The target is a DUF2004 domain-containing protein from Bacteroidota.

Target sequence: MTIKHFEEIDLNNLSDYYSKEIKLNGNTVNVDLNFDSATLTESDVNNLNNVFNLLQDLLKNSLTWIQQDLRTGVDVQEYINFHLEDFFEEEPEEILVGTDKSLSNQDRFLQTLHVSRIGIYPSTKDNYVVMDYMTNEDLSNYILVINVKSDLNLNYITIES

Starting minibinder: MRLRARHALVYDRDGLKVYMFPERGLPPGRHYKVVVIYRDEDGDLVYPEHFIEAEDDDELERKLRAIVEFYEELVRRLR

Folding the sequences together gives this model.
Amino acid sequence: MTIKHFEEIDLNNLSDYYSKEIKLNGNTVNVDLNFDSATLTESDVNNLNNVFNLLQDLLKNSLTWIQQDLRTGVDVQEYINFHLEDFFEEEPEEILVGTDKSLSNQDRFLQTLHVSRIGIYPSTKDNYVVMDYMTNEDLSNYILVINVKSDLNLNYITIES
Amino acid sequence: MRLRARHALVYDRDGLKVYMFPERGLPPGRHYKVVVIYRDEDGDLVYPEHFIEAEDDDELERKLRAIVEFYEELVRRLR
Repeated sequence: MTIKHFEEIDLNNLSDYYSKEIKLNGNTVNVDLNFDSATLTESDVNNLNNVFNLLQDLLKNSLTWIQQDLRTGVDVQEYINFHLEDFFEEEPEEILVGTDKSLSNQDRFLQTLHVSRIGIYPSTKDNYVVMDYMTNEDLSNYILVINVKSDLNLNYITIES
Repeated sequence: MRLRARHALVYDRDGLKVYMFPERGLPPGRHYKVVVIYRDEDGDLVYPEHFIEAEDDDELERKLRAIVEFYEELVRRLR
């Protein structure tokens, strides 16, 4: 029994942290595993492998959740406003460079977002997968954080620094 | 009802905005980065970042209020 993408892990001698870069849709994404226990059950391994088997669906769903939060929530709007209206208000083109100028600045900002890290925490049910979305990392270290439950449904979106 | 972290924008009056973000990589619920921005007719001023470490919500509120009051006084003198 092995963990997809992490087949080298000795499940009988588990460390608390593993990390590697994985190519997803032509982009490099850092993926890490965070263990609170020295042992995993067969169910734990199956749940981990389910994340990796459904990774493309998770990426697609996270974009949908971001767009839904923008329409009906507050967190994505605060992330955009912080960057466009407050931090780069005088020079919005600085962070919007290379985006489609026919779109609103808000929609242009969404075009800058990408997943930089996916963290997996098998000992939790509520924040089982944590996806870090970033805008241009040379200009901002603020993270749009997508918290995903162990059933791969959205828990909540927040902003961290 | 939300059972998660509060909104990042915690103060917005008279051109003074204060944001509070959880710090990544530190113990959850006790470490925050505070960003202060003041906008007048000439544009935005972004002040140096502040950091709060607090053991409970009362300490967090006291420390946040102290930062807000400091900048309220500072910008009042600019007007």

Nothing here comes from a binding experiment; every structure and outcome is a prediction.

The first variant applies p.Ala5Met, p.His7Gln, p.Ala8Gln and p.Phe21Tyr to the template, meaning the best binder so far. Ala5 has no regular partner, His7 rests on target Val74, the Ala8 backbone hydrogen-bonds to target Glu78, and Phe21 lies against target Phe82, Tyr142 and Ile159. The calculation strongly disfavors the variant. No reliable pose emerges, so a poor fit of the added tyrosine hydroxyl is only one possible cause.

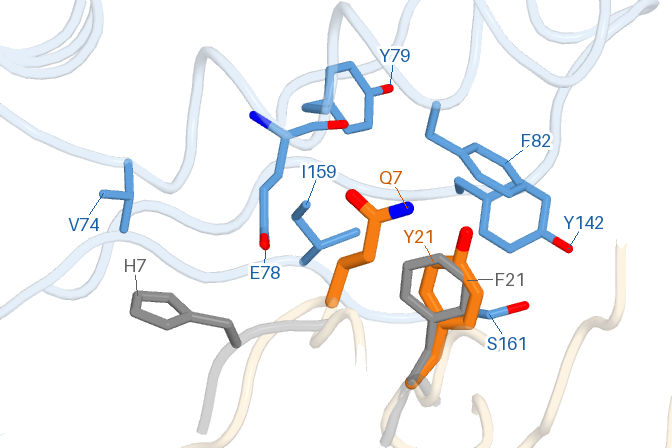
Mutations p.Phe21Tyr and p.His7Gln overlaid on the template's pose near target Val74, Phe82 and Tyr142, with old side chains gray, new ones orange and target residues blue. Only one of the repeated predictions is pictured each time, with dashes for its possible hydrogen bonds; a bond that most other predictions lack is treated as absent in the text.

Two loop mutations follow, p.His7Arg and p.Tyr47Lys. His7 touches target Val74, while Tyr47 has no lasting contact. The result is a large predicted gain, and both mutations enter the template. Arg7 lies along target Glu78, and Lys47 sits against target Phe87 and hydrogen-bonds to its backbone. Binder Arg39 switches its salt bridging from target Asp86 to Glu89 and Glu90, and binder Asp44 is no longer close to target Glu89. Added positive charge probably suits this acidic surface, though neither mutation can be credited alone.

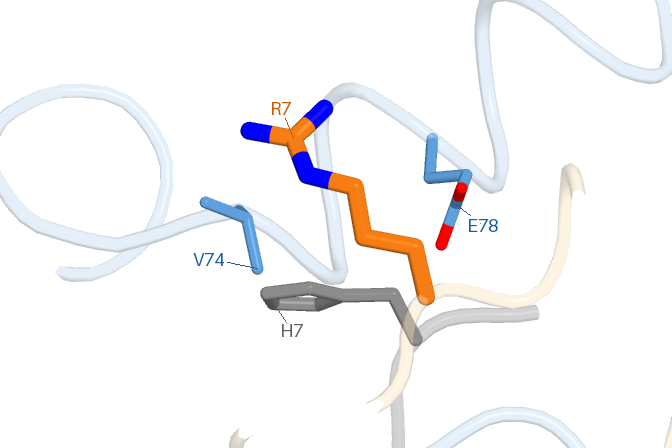
Mutation p.His7Arg beside target Val74 and Glu78.

The next variant combines p.Arg6Asn, p.Glu23Gln, p.His31Tyr and p.Asp58Glu. Of the old residues, Glu23 grazes target Ser161 and the others make no persistent contact. The variant is favored by the calculation and becomes the template. Gln23 also only grazes the serine and the rest stay uninvolved, so contacts do not explain the gain.

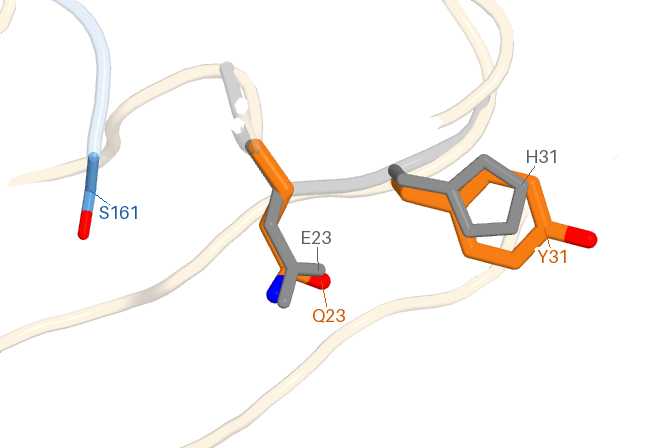
Mutations p.Glu23Gln and p.His31Tyr, with target Ser161.

Mutations p.Lys17Glu, p.Tyr19Arg, p.Leu45Met and p.Lys47Phe come together. On binder strand 2, Lys17 forms a salt bridge with target Asp86, and Tyr19 hydrogen-bonds to that aspartate while touching target Phe82. Leu45 and Lys47 meet target Glu90 and Phe87, respectively. A large loss is predicted. The pose shifts, Arg19 pairs with target Glu78, and Met45 and Phe47 find no stable partner. Glu17 puts a negative charge beside target Asp86, a repulsion that likely contributes.

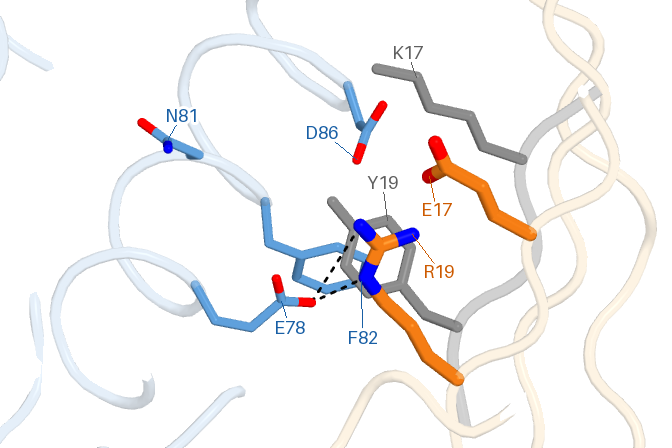
Mutations p.Tyr19Arg and p.Lys17Glu near target Glu78, Phe82 and Asp86.

On binder strand 4, p.Asp44Arg and p.Leu45Lys replace an aspartate that brushes target Glu90 and a leucine that leans on it. The calculation is essentially neutral, and the template stays. Lys45 gains a salt bridge to target Glu89 and a hydrogen bond to the backbone of target Glu85, while Arg44 has no steady partner. Binder Lys47 loses its hydrogen bond and packing around target Tyr142 thins, so gains and losses may cancel.

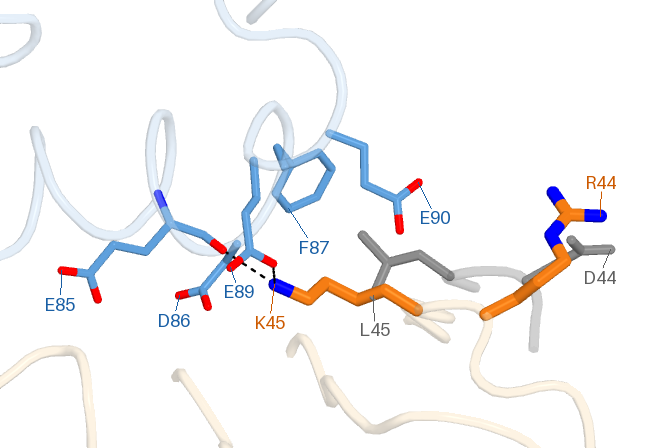
Mutations p.Leu45Lys and p.Asp44Arg by target Glu85, Glu89 and Glu90.

Another variant carries the loop mutations p.Gln23Leu and p.Arg24Glu. Gln23 hardly reaches target Ser161. Arg24, although near target Arg117, forms salt bridges with target Asp132 and Glu160, touches target Ile143 and bonds backbone to backbone with Ser161. This pair is disfavored. Leu23 now rests on the serine, and Glu24 keeps the packing and backbone bond but loses the salt bridges and faces the like charge of target Asp132. The charge reversal is the probable cause.

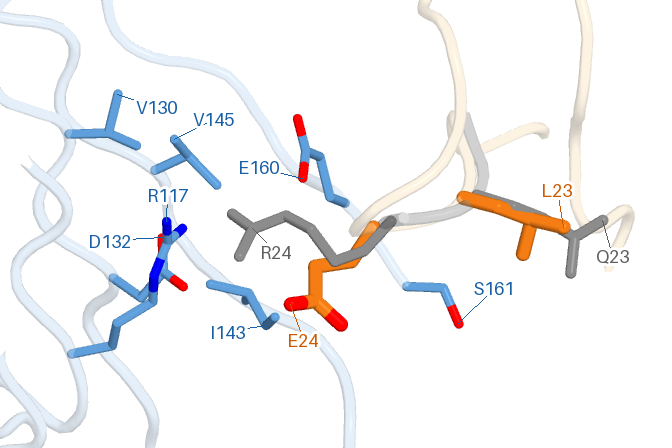
Mutations p.Arg24Glu and p.Gln23Leu among target Arg117, Asp132, Glu160 and Ser161.

With p.Phe21Ile and p.Leu45Tyr, the binder exchanges the ring that contacts target Phe82, Tyr142, Ile159 and Ser161, and the leucine on target Glu90. The predicted loss is large. Ile21 keeps most of those neighbors and adds target Glu160, but misses Phe82. Tyr45 makes new contacts from target Glu85 to Glu90, apparently without compensating. A shorter, branched side chain at position 21 may be unable to span the hydrophobic patch.

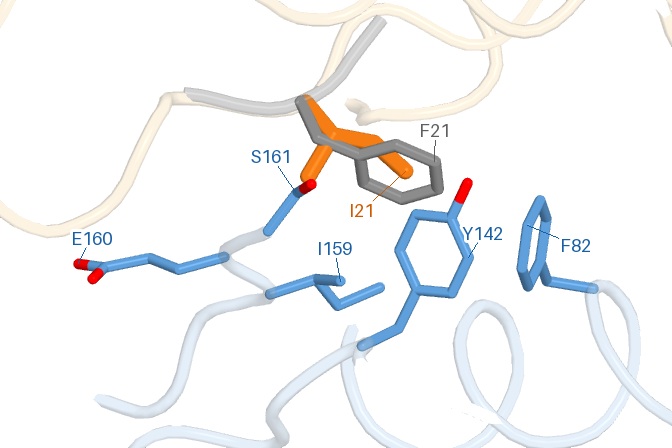
Mutation p.Phe21Ile with target Phe82, Tyr142 and Ile159.

Next come p.Ala8Met, p.Leu9Ser, p.Lys17Ala and p.Phe21Arg. In the template, the Ala8 and Leu9 backbones hydrogen-bond to target Glu78, Lys17 pairs with target Asp86, and Phe21 covers the hydrophobic patch. The set is heavily disfavored by the calculation. The binder docks differently, with Ser9 on target Tyr121, Ala17 skimming target Asn127 and Tyr156, and Arg21 paired with target Glu160. Arginine plausibly avoids burial in the patch, but any of the mutations could contribute.

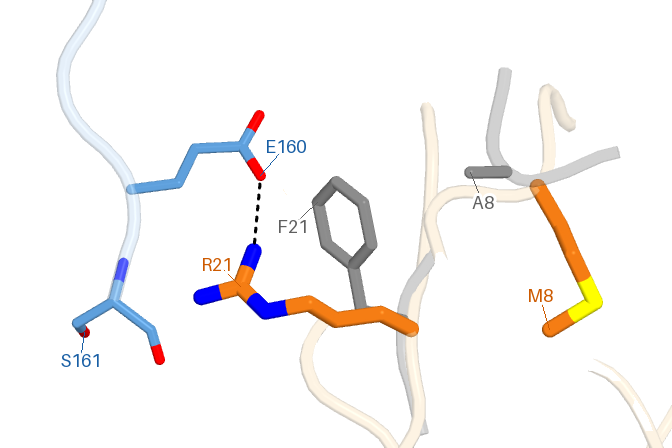
Mutations p.Phe21Arg and p.Ala8Met with target Glu160 and Ser161, the template superposed on the variant's pose.

Mutations p.Phe21Asp and p.Asp44Leu alter the ring against target Phe82, Tyr142 and Ile159 and the aspartate at the fringe of target Glu90. They bring a large predicted loss. Asp21 contacts only target Glu160 and Ser161, hydrogen-bonding to the serine, and Leu44 is unengaged. The binder's N-terminal loop gives up its bonds to target Glu78, and Arg7 moves onto target Phe82 and Ile159. A small carboxylate is presumably a poor cover for this nonpolar surface.

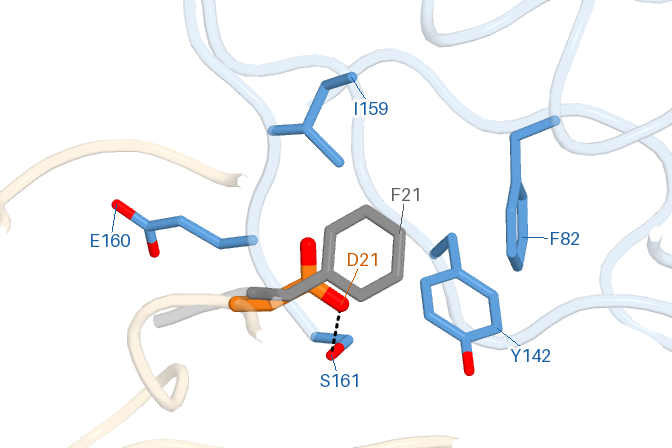
Mutation p.Phe21Asp with target Phe82, Ile159, Glu160 and Ser161.

The pair p.Arg7Trp and p.Lys47Glu replaces the arginine lying across target Val74 and Glu78 and the lysine bonded to the backbone of target Phe87. The calculation disfavors it by a wide margin. Trp7 hydrogen-bonds to target Asp75 and reaches target Thr158 and Ile159, yet binder Ala8 and Leu9 let go of target Glu78. Glu47 still touches the phenylalanine but has no hydrogen bond to it. The bulky indole may displace the loop, and an extra acid probably suits this surface poorly.

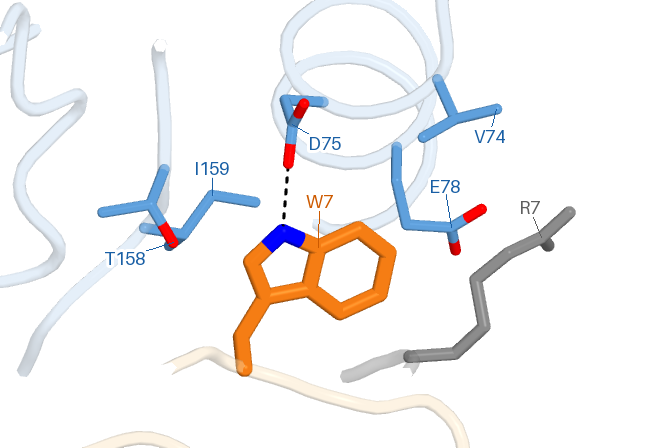
Mutation p.Arg7Trp near target Asp75, Glu78 and Ile159, the template superposed on the variant's pose.

A further variant joins p.Phe21Leu, at the hydrophobic patch, with p.Gly43His, at a strand 4 glycine that just reaches target Glu90. A large predicted loss results. Leu21 retains target Tyr142, Ile159 and Ser161 but not Phe82, and His43 makes no regular contact. Binder Leu45 leaves target Glu90 and binder Lys47 loses its hydrogen bond. Hydrophobicity alone seems insufficient at position 21, though replacing the glycine may also strain the backbone.

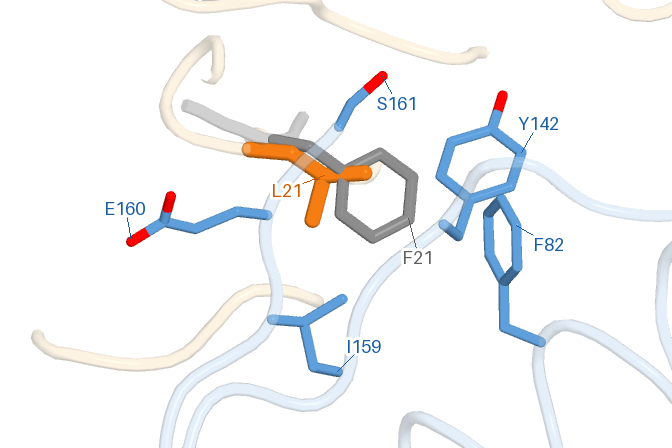
Mutation p.Phe21Leu among target Phe82, Tyr142, Ile159 and Ser161.

Mutations p.Leu9Phe and p.Arg39Gln affect a loop residue whose backbone bonds to target Glu78 and a strand 3 arginine that bridges to target Glu89 and Glu90. The variant is strongly disfavored. Neither new residue holds a contact, and binder Arg7 and Ala8 lose their grip on the target helix. Glutamine cannot form salt bridges and the larger ring may disturb the loop, so both mutations could matter.

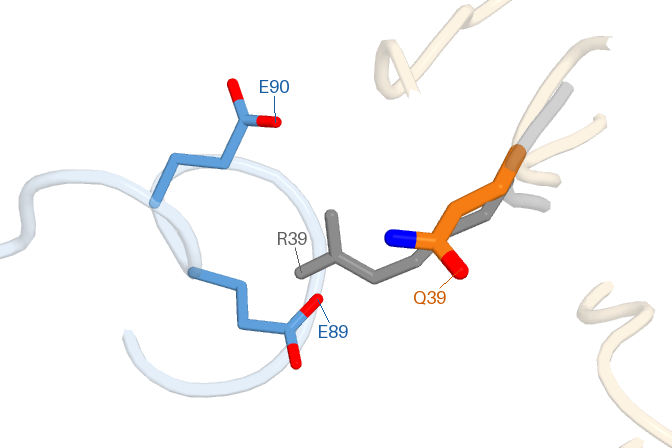
Mutation p.Arg39Gln opposite target Glu89 and Glu90.

Back on strand 4, p.Asp44Gly and p.Leu45Asn replace a marginal and a fuller contact with target Glu90. The outcome is a predicted loss. Gly44 remains marginal, while Asn45 hydrogen-bonds to target Asp86 and Glu90 through backbone atoms. Binder Lys47 loses its hydrogen bond, but it also did in the neutral variant at these positions, so the contacts offer no clear explanation. Glycine may make the strand too flexible.

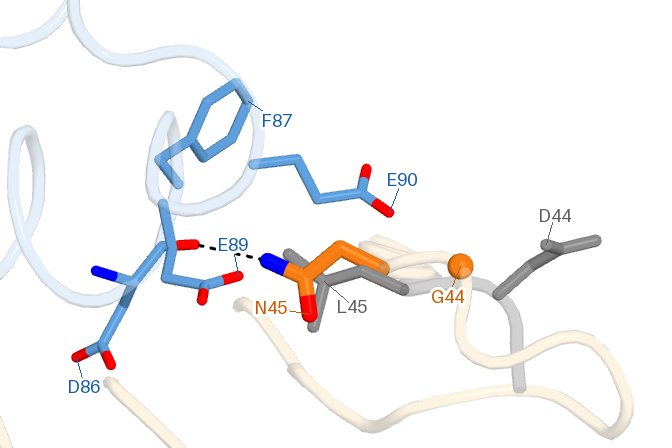
Mutations p.Leu45Asn and p.Asp44Gly near target Asp86, Phe87 and Glu90.

The combination p.Lys17Arg, p.Phe21Tyr, p.Lys47Leu and p.Glu49Lys changes the binder's partners for target Asp86, the hydrophobic patch and target Phe87, plus a glutamate in glancing contact with target Tyr142. The calculation gives a large loss. The binder cannot be placed reliably, leaving no new contacts to interpret. Tyr21 also appeared in the first variant, which suggests, without isolating the effect, that its hydroxyl is poorly tolerated.

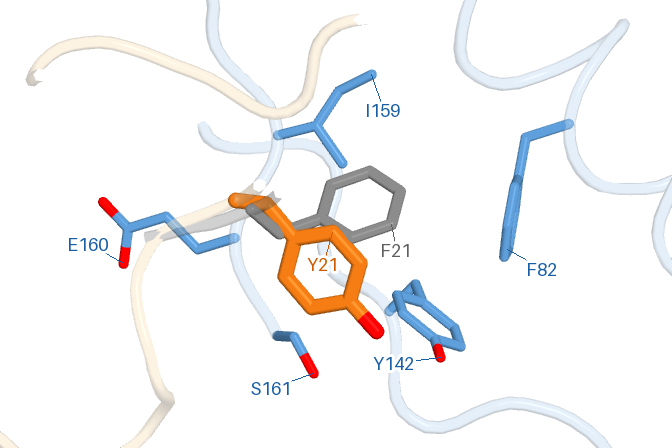
Mutation p.Phe21Tyr overlaid on the template's pose, with target Phe82, Tyr142 and Ile159.

Another set comprises p.Tyr19His, p.Lys33Pro, p.Arg39Lys and p.Lys47Asp. Tyr19 contacts target Phe82 and Asp86, Lys33 hydrogen-bonds to target Tyr142 and touches target Ser161, Arg39 pairs with target Glu89 and Glu90, and Lys47 holds target Phe87. It is sharply disfavored by the calculation. With no trustworthy pose, the cause is uncertain. Proline lacks the backbone NH used in sheet pairing and could disrupt strand 3, while Asp47 adds an acid near an acidic region.

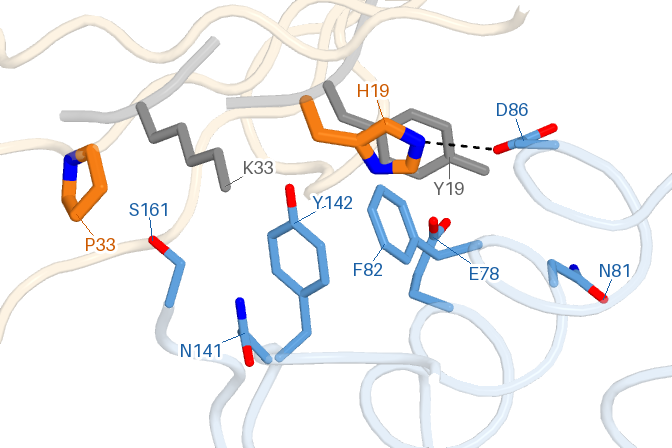
Mutations p.Tyr19His and p.Lys33Pro with target Phe82, Asp86, Tyr142 and Ser161.

Mutations p.Phe21Leu and p.Leu45Met swap one nonpolar residue for another at the hydrophobic patch and beside target Glu90. Together they give a predicted loss. Leu21 again misses target Phe82, and Met45 only skims target Glu85, Asp86 and Glu89. The missing phenylalanine contact is a plausible shared cause for the Leu21 variants, and the smaller loss here suggests that the accompanying mutation matters too.

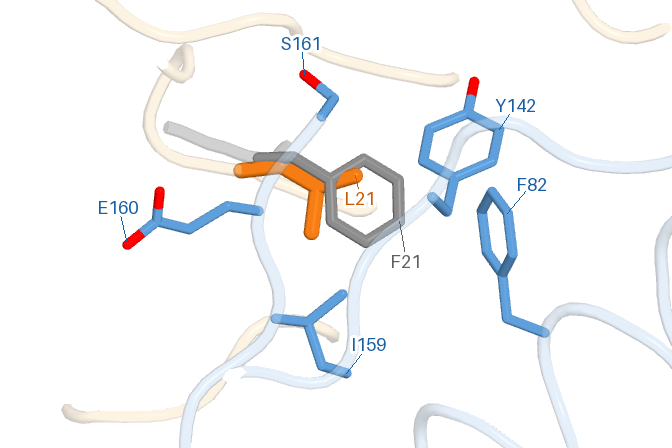
Mutation p.Phe21Leu beside target Phe82, Tyr142 and Ile159.

The best design overall carries p.Arg6Asn, p.His7Arg, p.Glu23Gln, p.His31Tyr, p.Tyr47Lys and p.Asp58Glu. It shows a large predicted gain over the start, and its interface is modelled with confidence.

Final sequence: MRLRANRALVYDRDGLKVYMFPQRGLPPGRYYKVVVIYRDEDGDLVKPEHFIEAEDDEELERKLRAIVEFYEELVRRLR

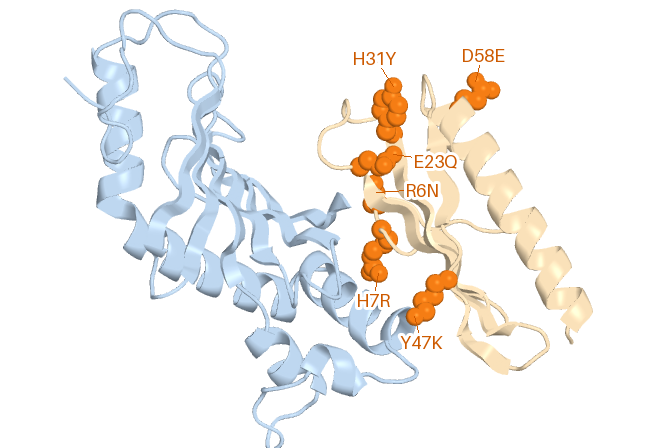
The whole final complex, with the target pale blue, the binder pale orange and side chains that differ from the start as orange spheres.

Against this target, the predictions favor phenylalanine at binder position 21, spanning target Phe82, Tyr142 and Ile159, with binder Tyr19 and Val35 sharing that surface. Every variant that replaces Phe21, whether with an aliphatic, charged or tyrosine side chain, is disfavored, although each carries other mutations too.

Around this patch, they favor basic and hydrogen-bonding side chains on the binder: Arg7 along target Glu78, Lys17 and Tyr19 at target Asp86, Arg24 at target Asp132 and Glu160, Lys33 at target Tyr142, Arg39 at target Glu89 and Glu90, and Lys47 at the backbone of target Phe87. Backbone hydrogen bonds complete the modelled interface, from binder Ala8 and Leu9 to target Glu78 and from binder Pro22 and Arg24 to target Ser161.

The predictions argue against acids at binder positions 17, 24 and 47 and, more tentatively, against large aromatic rings at 7 and 9 or proline at 33. Extra positive charge at 44 and 45 brings no predicted gain, so basic residues seem most useful where they reach a partner without disturbing the contacts already in place.